Nanobody variants against a Leptolyngbya metal-sensing repressor

The target is a metal-sensing transcriptional repressor from an unclassified Leptolyngbya, or possibly one domain of it.

Target sequence: MKTPPTPHCPDHQRRLRAVVKRLVIELGHLEHSLADGLQDANIRAAATGLDTAIDCLNEHLANCRDRAAHRAA

Starting nanobody, numbered sequentially along the chain: QVQLQESGGGLVQAGGSLRLSCAASEHIPGYKSMGWFRQAPGKEREFVAAIRWVFGLQYYADSVKGRFTISRDNAKRTQYLQMSSLKPEDTAVYYCAASTGPVVSTSADEYDYWGQGTQVTVSS

The predicted pose of the binder on its target:
Amino acid sequence: MKTPPTPHCPDHQRRLRAVVKRLVIELGHLEHSLADGLQDANIRAAATGLDTAIDCLNEHLANCRDRAAHRAA
Amino acid sequence: QVQLQESGGGLVQAGGSLRLSCAASEHIPGYKSMGWFRQAPGKEREFVAAIRWVFGLQYYADSVKGRFTISRDNAKRTQYLQMSSLKPEDTAVYYCAASTGPVVSTSADEYDYWGQGTQVTVSS
Repeated sequence: MKTPPTPHCPDHQRRLRAVVKRLVIELGHLEHSLADGLQDANIRAAATGLDTAIDCLNEHLANCRDRAAHRAA
Repeated sequence: QVQLQESGGGLVQAGGSLRLSCAASEHIPGYKSMGWFRQAPGKEREFVAAIRWVFGLQYYADSVKGRFTISRDNAKRTQYLQMSSLKPEDTAVYYCAASTGPVVSTSADEYDYWGQGTQVTVSS
């Protein structure tokens, strides 16, 4: 039985980085739709939500790097 | 007070190239994207290009796709607009802008910081 990864496990961090990459791509798709004149409030709200989610994940990943750098020092 | 400063404008013959630069005088808290707008005499300011600061995603007006390239150097707080295959209709004052909005926009109203502009003139 495989134990679940911990927040500081290299496999967990790799999975989250992959999630961020996918979200950035989708944010770009929504932004191109808005740029093409599709000024829909729900599409704008969805893009804003993706931006917020990306920020949260990047902050988490930055904290993981800080803990790893501190431990190595 | 944050200031944006454009440079690199000038006179160039059609088919030529120019590179515009835009540097921020200091870090802009919470900015998410930077862009370029242009305004020709008697016309409204129009979107040219934008770049997501952290992710580097690039956006272009249809009129410049394939000819212009936007890029940035986060360490220098500088963005660049490489203009190639220039046409007389590209003649305008080019403005650098920065936005703290969560979504990249082609509307000038969504940009909070502006430079003074740099003239680009393309002769036939």

All structures and effects on binding here are computed from a model's assessment of the interface, and none is measured.

The first variant is P102H, in the binder's CDR3, where proline rests against target T48 and D51. The modelled interaction gets stronger, and this becomes the current lead. Histidine keeps both contacts and adds a hydrogen bond to D51, while binder E110 gains a salt bridge with target R44. Offering the aspartate a donor, which proline lacks, probably helps.

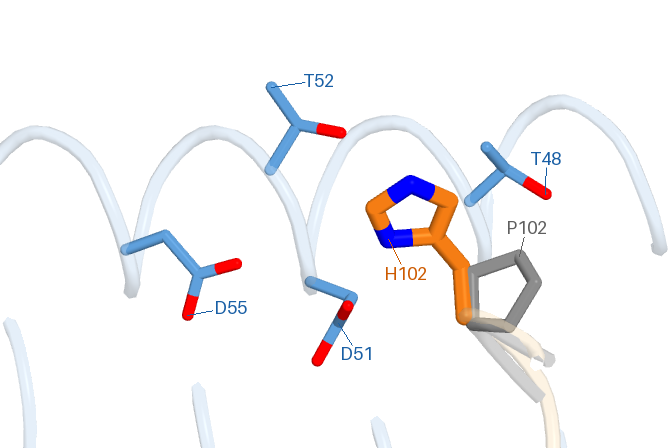
P102H beside target T48, D51, T52 and D55, with the old side chain gray, the new one orange and target residues blue. Dashes in these pictures mark polar contacts in a single prediction; only those that persist from model to model count as bonds in the text.

Next comes F55L+V104I+T106L. In CDR2, F55 lies against target V24 and I54. In CDR3, V104 touches target E31 and hydrogen-bonds to it through the backbone, and T106 meets target A35. The result is a predicted gain, and all three swaps carry forward. Each new residue keeps its predecessor's partners. Binder L57 also reaches target G28, while binder V103 leaves E31 and the E110 salt bridge disappears. These aliphatic side chains may fit the helical surface better, but their contributions cannot be separated.

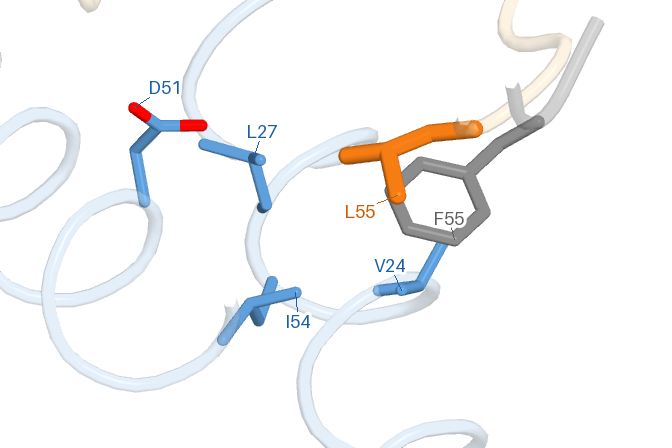
F55L with target V24, L27, D51 and I54.

R52Y+Q58D+I104H changes both loops. Binder R52 forms salt bridges with target E31 and D51, while Q58 and I104 make backbone hydrogen bonds to target H32 and E31, respectively. The variant is predicted to bind far more weakly, and the model cannot place it reliably. Removing a positive charge from between two carboxylates is a plausible cause, though the other swaps may contribute.

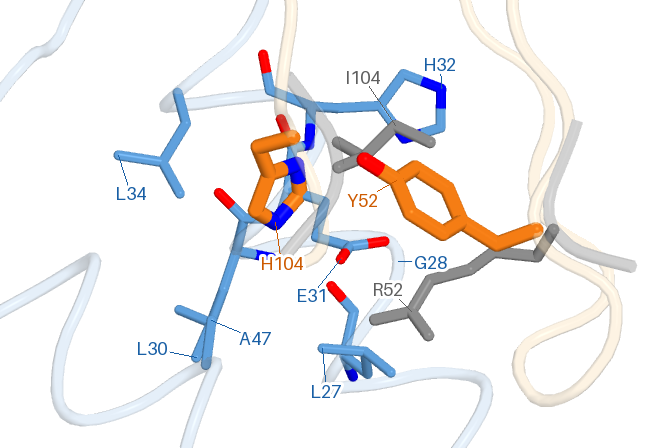
I104H and R52Y, overlaid on the lead's pose near target L27, E31, H32 and L34.

Q58P+H102P+I104V puts proline at the binder position whose backbone bonds to target H32, and restores the starting residues facing target D51 and E31. A large predicted loss follows, with no dependable binding geometry. Proline at 102 gives up the hydrogen bond to D51, and proline at 58 has no backbone NH and may distort the strand.

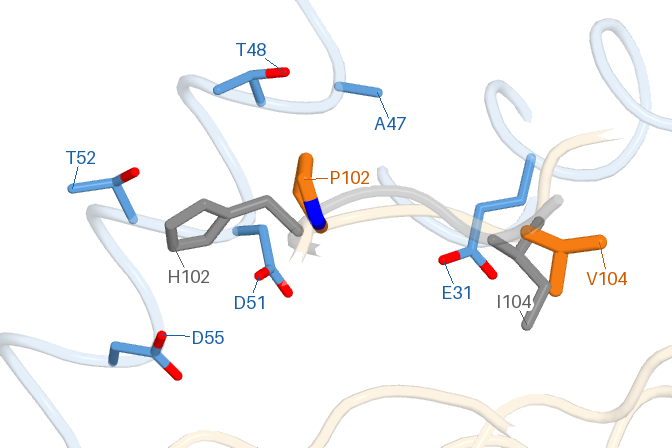
H102P and I104V near target E31, T48, D51 and D55.

In L55F+Y59H, the binder's leucine starts out against target V24 and I54, and its CDR2 tyrosine hydrogen-bonds to target E31 while leaning on E31 and H32. By the score, this pair is far inferior. F55 touches V24 and L27 instead of I54, and H59 keeps all of tyrosine's contacts, so the contacts do little to explain so large a drop.

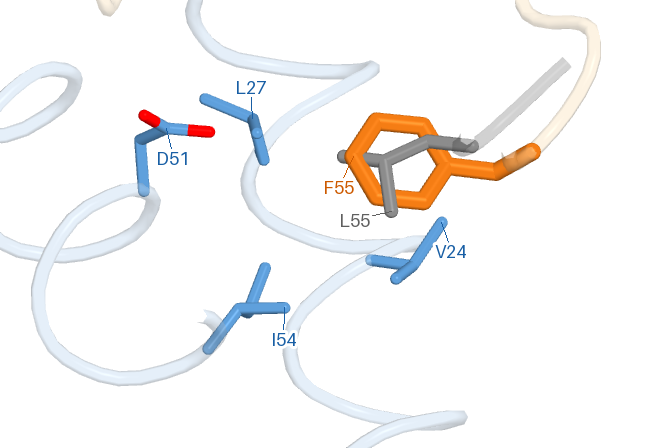
L55F among target V24, L27, D51 and I54.

L55F+L57Y+Y59H+I104F takes that pair and adds aromatic rings at binder L57, which sits over target V24 and G28, and I104, beside target E31. The modelled interaction gets much weaker, and the pose is uncertain. The rings may crowd the helix, but the repeated pair already fares badly without them.

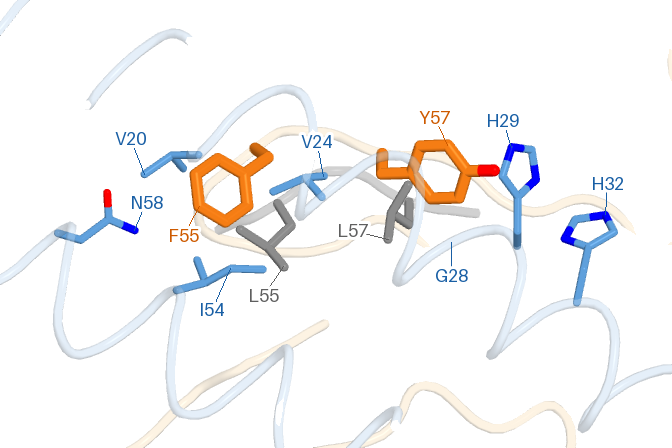
L55F and L57Y near target V24, G28, H32 and I54.

V103H+L106Y enlarges two CDR3 residues: V103, against target A47 and T48, and L106, against target A35. It is predicted to be severely damaging. No trustworthy pose emerges, so it is only a guess that these nonpolar contacts accept the larger, more polar rings poorly.

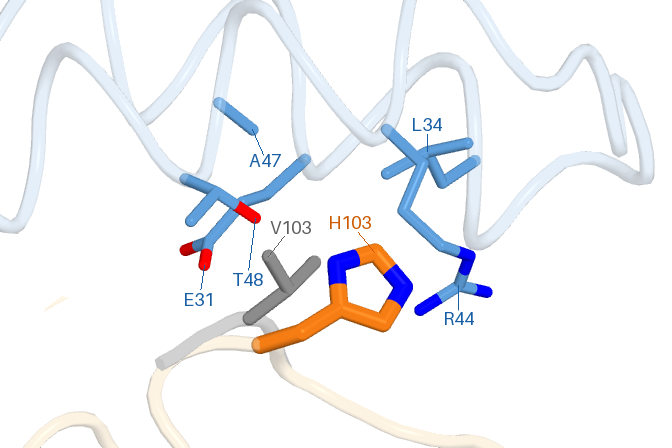
V103H, superimposed on the lead's pose with target L34, R44, A47 and T48.

V103Y alone replaces the same binder valine beside target A47 and T48. This variant is predicted to bind more weakly than the current lead. Tyrosine reaches target E31, L34, R44 and A47, but in CDR2, L55 loses target I54 and L57 loses target G28. In this background, making room for the ring may shift the nanobody at the other loop's expense.

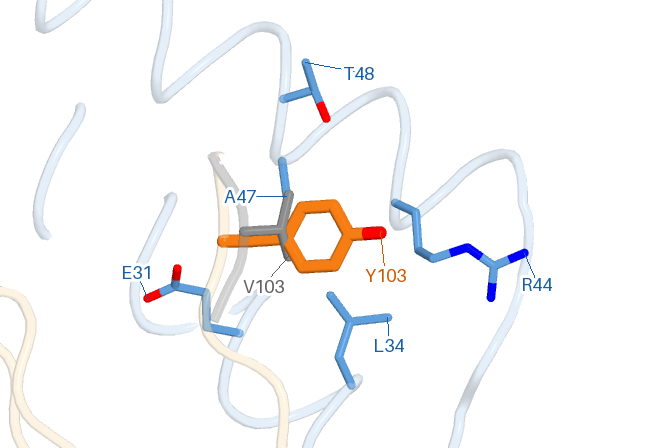
V103Y with target E31, L34, R44, A47 and T48.

K32Y+Y59K+I104K removes the CDR1 lysine that forms salt bridges with target D51 and D55, and puts lysines at two binder positions that contact target E31. The predicted loss is large, and the model finds no convincing placement. Extra positive charge near E31 apparently cannot make up for changing the established salt bridges and packing.

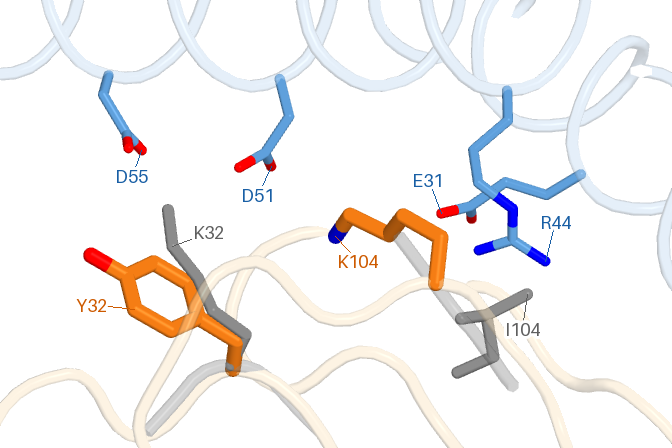
I104K and K32Y, laid onto the lead's pose beside target E31, R44, D51 and D55.

Y31L+H102P+I104V+L106T changes a CDR1 tyrosine with no consistent target contact, and restores the starting CDR3 residues facing target T48 and D51, E31, and A35. The variant is far inferior by the score and has no reliable pose. Losing histidine's bond to D51 may matter, but it does not readily explain the size of the loss, since the starting design docks with proline there.

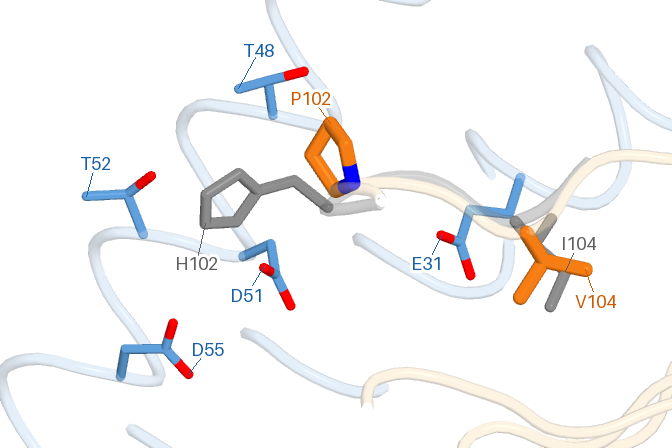
H102P and I104V, overlaid on the lead's pose near target E31, T48, D51 and D55.

L57I+L106F alters two binder leucines, the first over target V24 and G28 and the second on target A35. Predicted binding weakens sharply, leaving the docking unresolved. Both replacements are still hydrophobic, so shape is the likelier problem, whether isoleucine's branch near the backbone or phenylalanine's bulk.

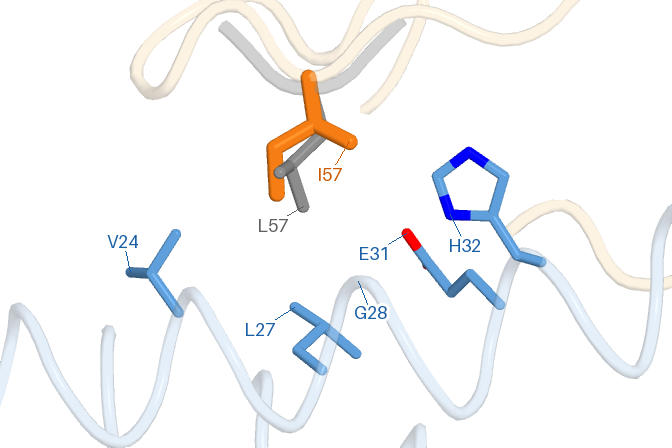
L57I, placed in the lead's pose with target V24, L27, G28 and E31.

L55F+Y59Q+I104H swaps the binder leucine against target V24 and I54, along with the tyrosine and isoleucine that contact target E31. The combination is predicted to be highly damaging, and no pose can be trusted. Glutamine and histidine can hydrogen-bond, but may fail to reproduce the packing around the glutamate.

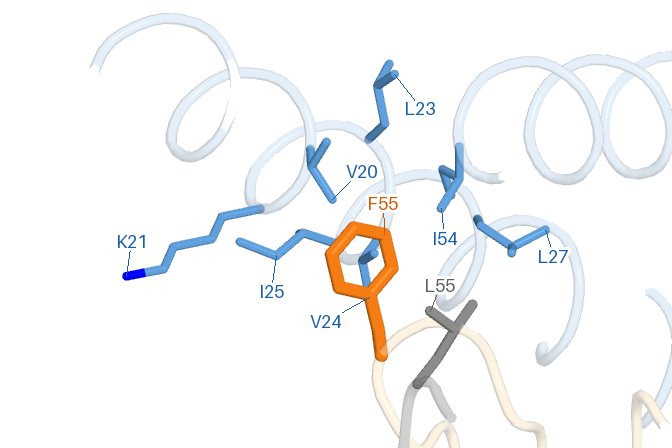
L55F, superimposed on the lead's pose near target V20, V24, L27 and I54.

L55P+I104L again changes the binder residue against target V24 and I54, and moves the side-chain branch of the one beside target E31. The modelled interaction gets far weaker. P55 only grazes V24, and L104 keeps the backbone bond to E31 but loses the packing. Binder R52 and V54 pick up target L27 and V24, respectively, as binder L57 leaves G28. This suggests that CDR2 resettles into a poorer fit.

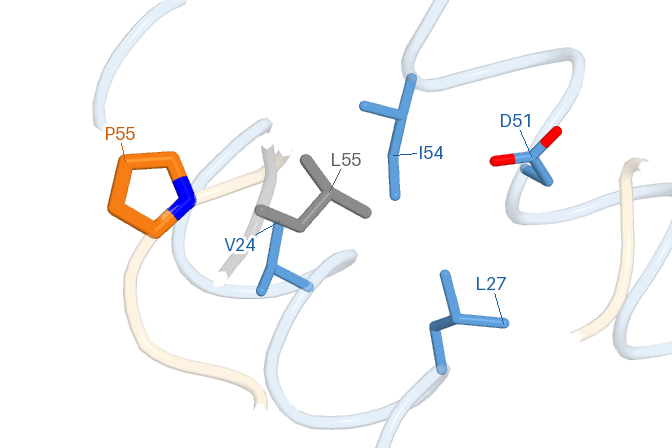
L55P with target V24, L27, D51 and I54.

V54E+H102R pairs a swap at a CDR2 valine that has no steady contact with one at the histidine that touches target T48 and hydrogen-bonds to target D51. It is predicted to bind more tightly and becomes the current lead. Binder E54 makes no steady contact either, while R102 stays against T48 and D51 and forms salt bridges with both D51 and D55. Arginine's reach and charge are the likely reason, although the swaps are not tested apart.

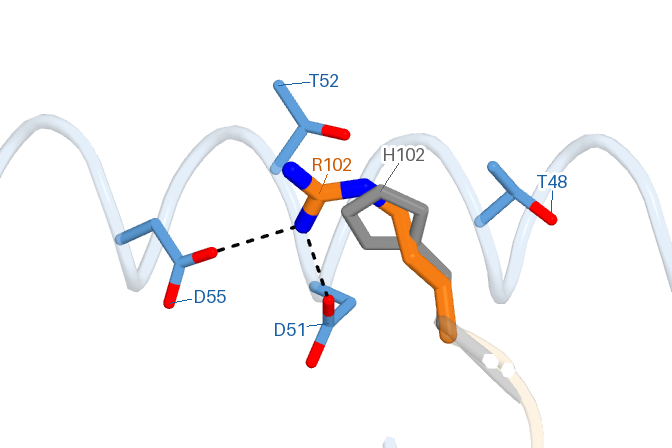
H102R beside target T48, D51, T52 and D55.

R52E+R102T replaces two binder arginines, one bridging target E31 and D51 and the other target D51 and D55. A large predicted loss results, without a credible pose. Threonine cannot make salt bridges, and glutamate would probably be repelled by the carboxylates that arginine attracts.

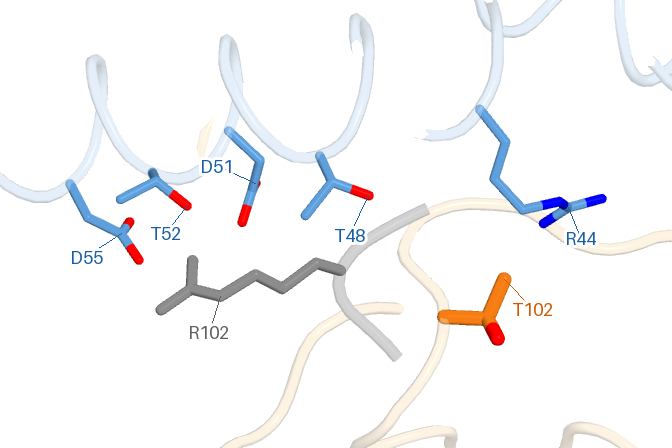
R52E's partner swap R102T, laid onto the lead's pose with target T48, D51, T52 and D55.

L55F+Y59H returns, now on the lead carrying E54 and R102. As before, the leucine meets target V24 and I54, and the tyrosine meets target E31 and H32. Predicted binding is again far weaker. F55 keeps its partners and adds target L27, and H59 keeps its bond and packing, so the contacts leave the loss unexplained. Because the starting design accommodates F55, suspicion leans toward the shorter histidine.

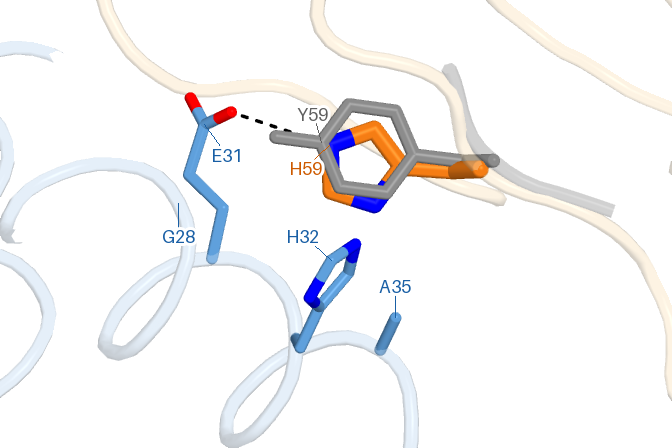
Y59H near target G28, E31, H32 and A35.

Y31L+Q58T+V103Y+L106T spans all three loops. Binder Y31 has no steady contact, Q58 makes a backbone bond to target H32, V103 sits against target A47 and T48, and L106 touches target A35. The set is predicted to be advantageous, and all four swaps are kept. L31 still has no steady contact, T58 only brushes H32, Y103 lies against target L34 and R44, and T106 stays on A35. Binder Y59 gains A35, while binder L55 loses target V24. Since V103Y alone was a predicted loss on an earlier lead, its value appears to depend on its surroundings, perhaps including the smaller residue at 106.

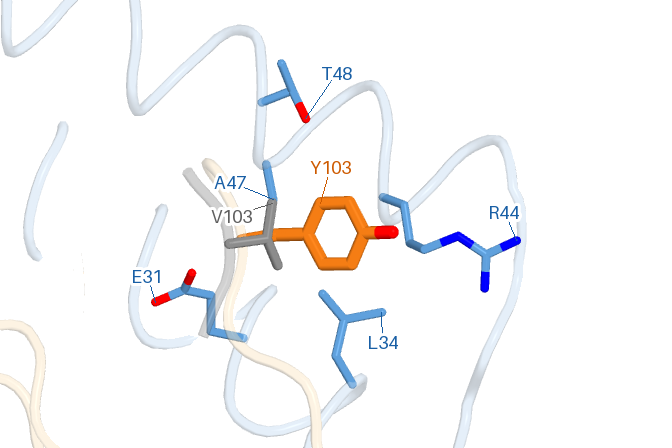
V103Y among target E31, L34, R44, A47 and T48.

That variant is the best overall, far superior to the start by the score and with a confidently predicted interface. Its net changes are Y31L+V54E+F55L+Q58T+P102R+V103Y+V104I.

Final sequence: QVQLQESGGGLVQAGGSLRLSCAASEHIPGLKSMGWFRQAPGKEREFVAAIRWELGLTYYADSVKGRFTISRDNAKRTQYLQMSSLKPEDTAVYYCAASTGRYISTSADEYDYWGQGTQVTVSS

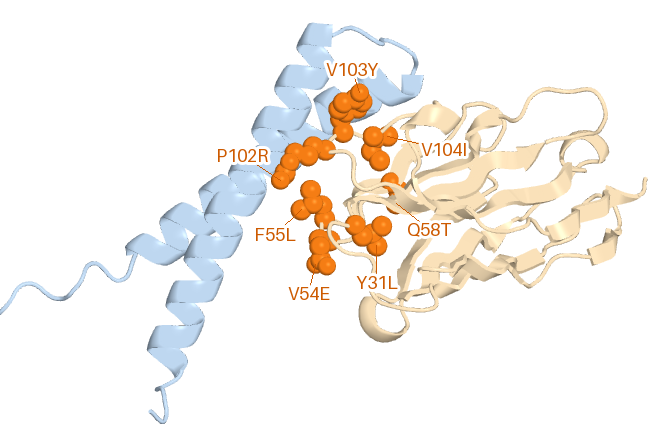
The final complex, with the target pale blue, the binder pale orange and side chains that differ from the start as orange spheres.

The predictions favor a binder that meets the target's acidic E31, D51 and D55 with long, positive side chains. Binder K32 and R102 each bridge D51 and D55, and R52 bridges E31 and D51. Position 102 gives the clearest lesson, improving from proline to histidine and again in the variant with arginine. Target E31 also takes a hydrogen bond and packing from binder Y59 and from I104, whose bond comes from the backbone. At the edge, framework K65 pairs with target D36, although binder D62 puts a like charge nearby.

Around these charges, the modelled interface favors closely fitted packing: binder L57 on target V24, Y59 on target H32 and A35, T106 or leucine on A35, and, in the final context, Y103 on target L34 and R44. Leucine at binder 55 is retained, though it ends without a steady contact.

The predictions argue against removing or reversing the positive charges, replacing Y59, putting proline at binder 55 or 58, and placing rings at 57, 104 or 106. Each of these appears only in combination with other swaps, so the warnings are firmer for the combinations than for any single residue.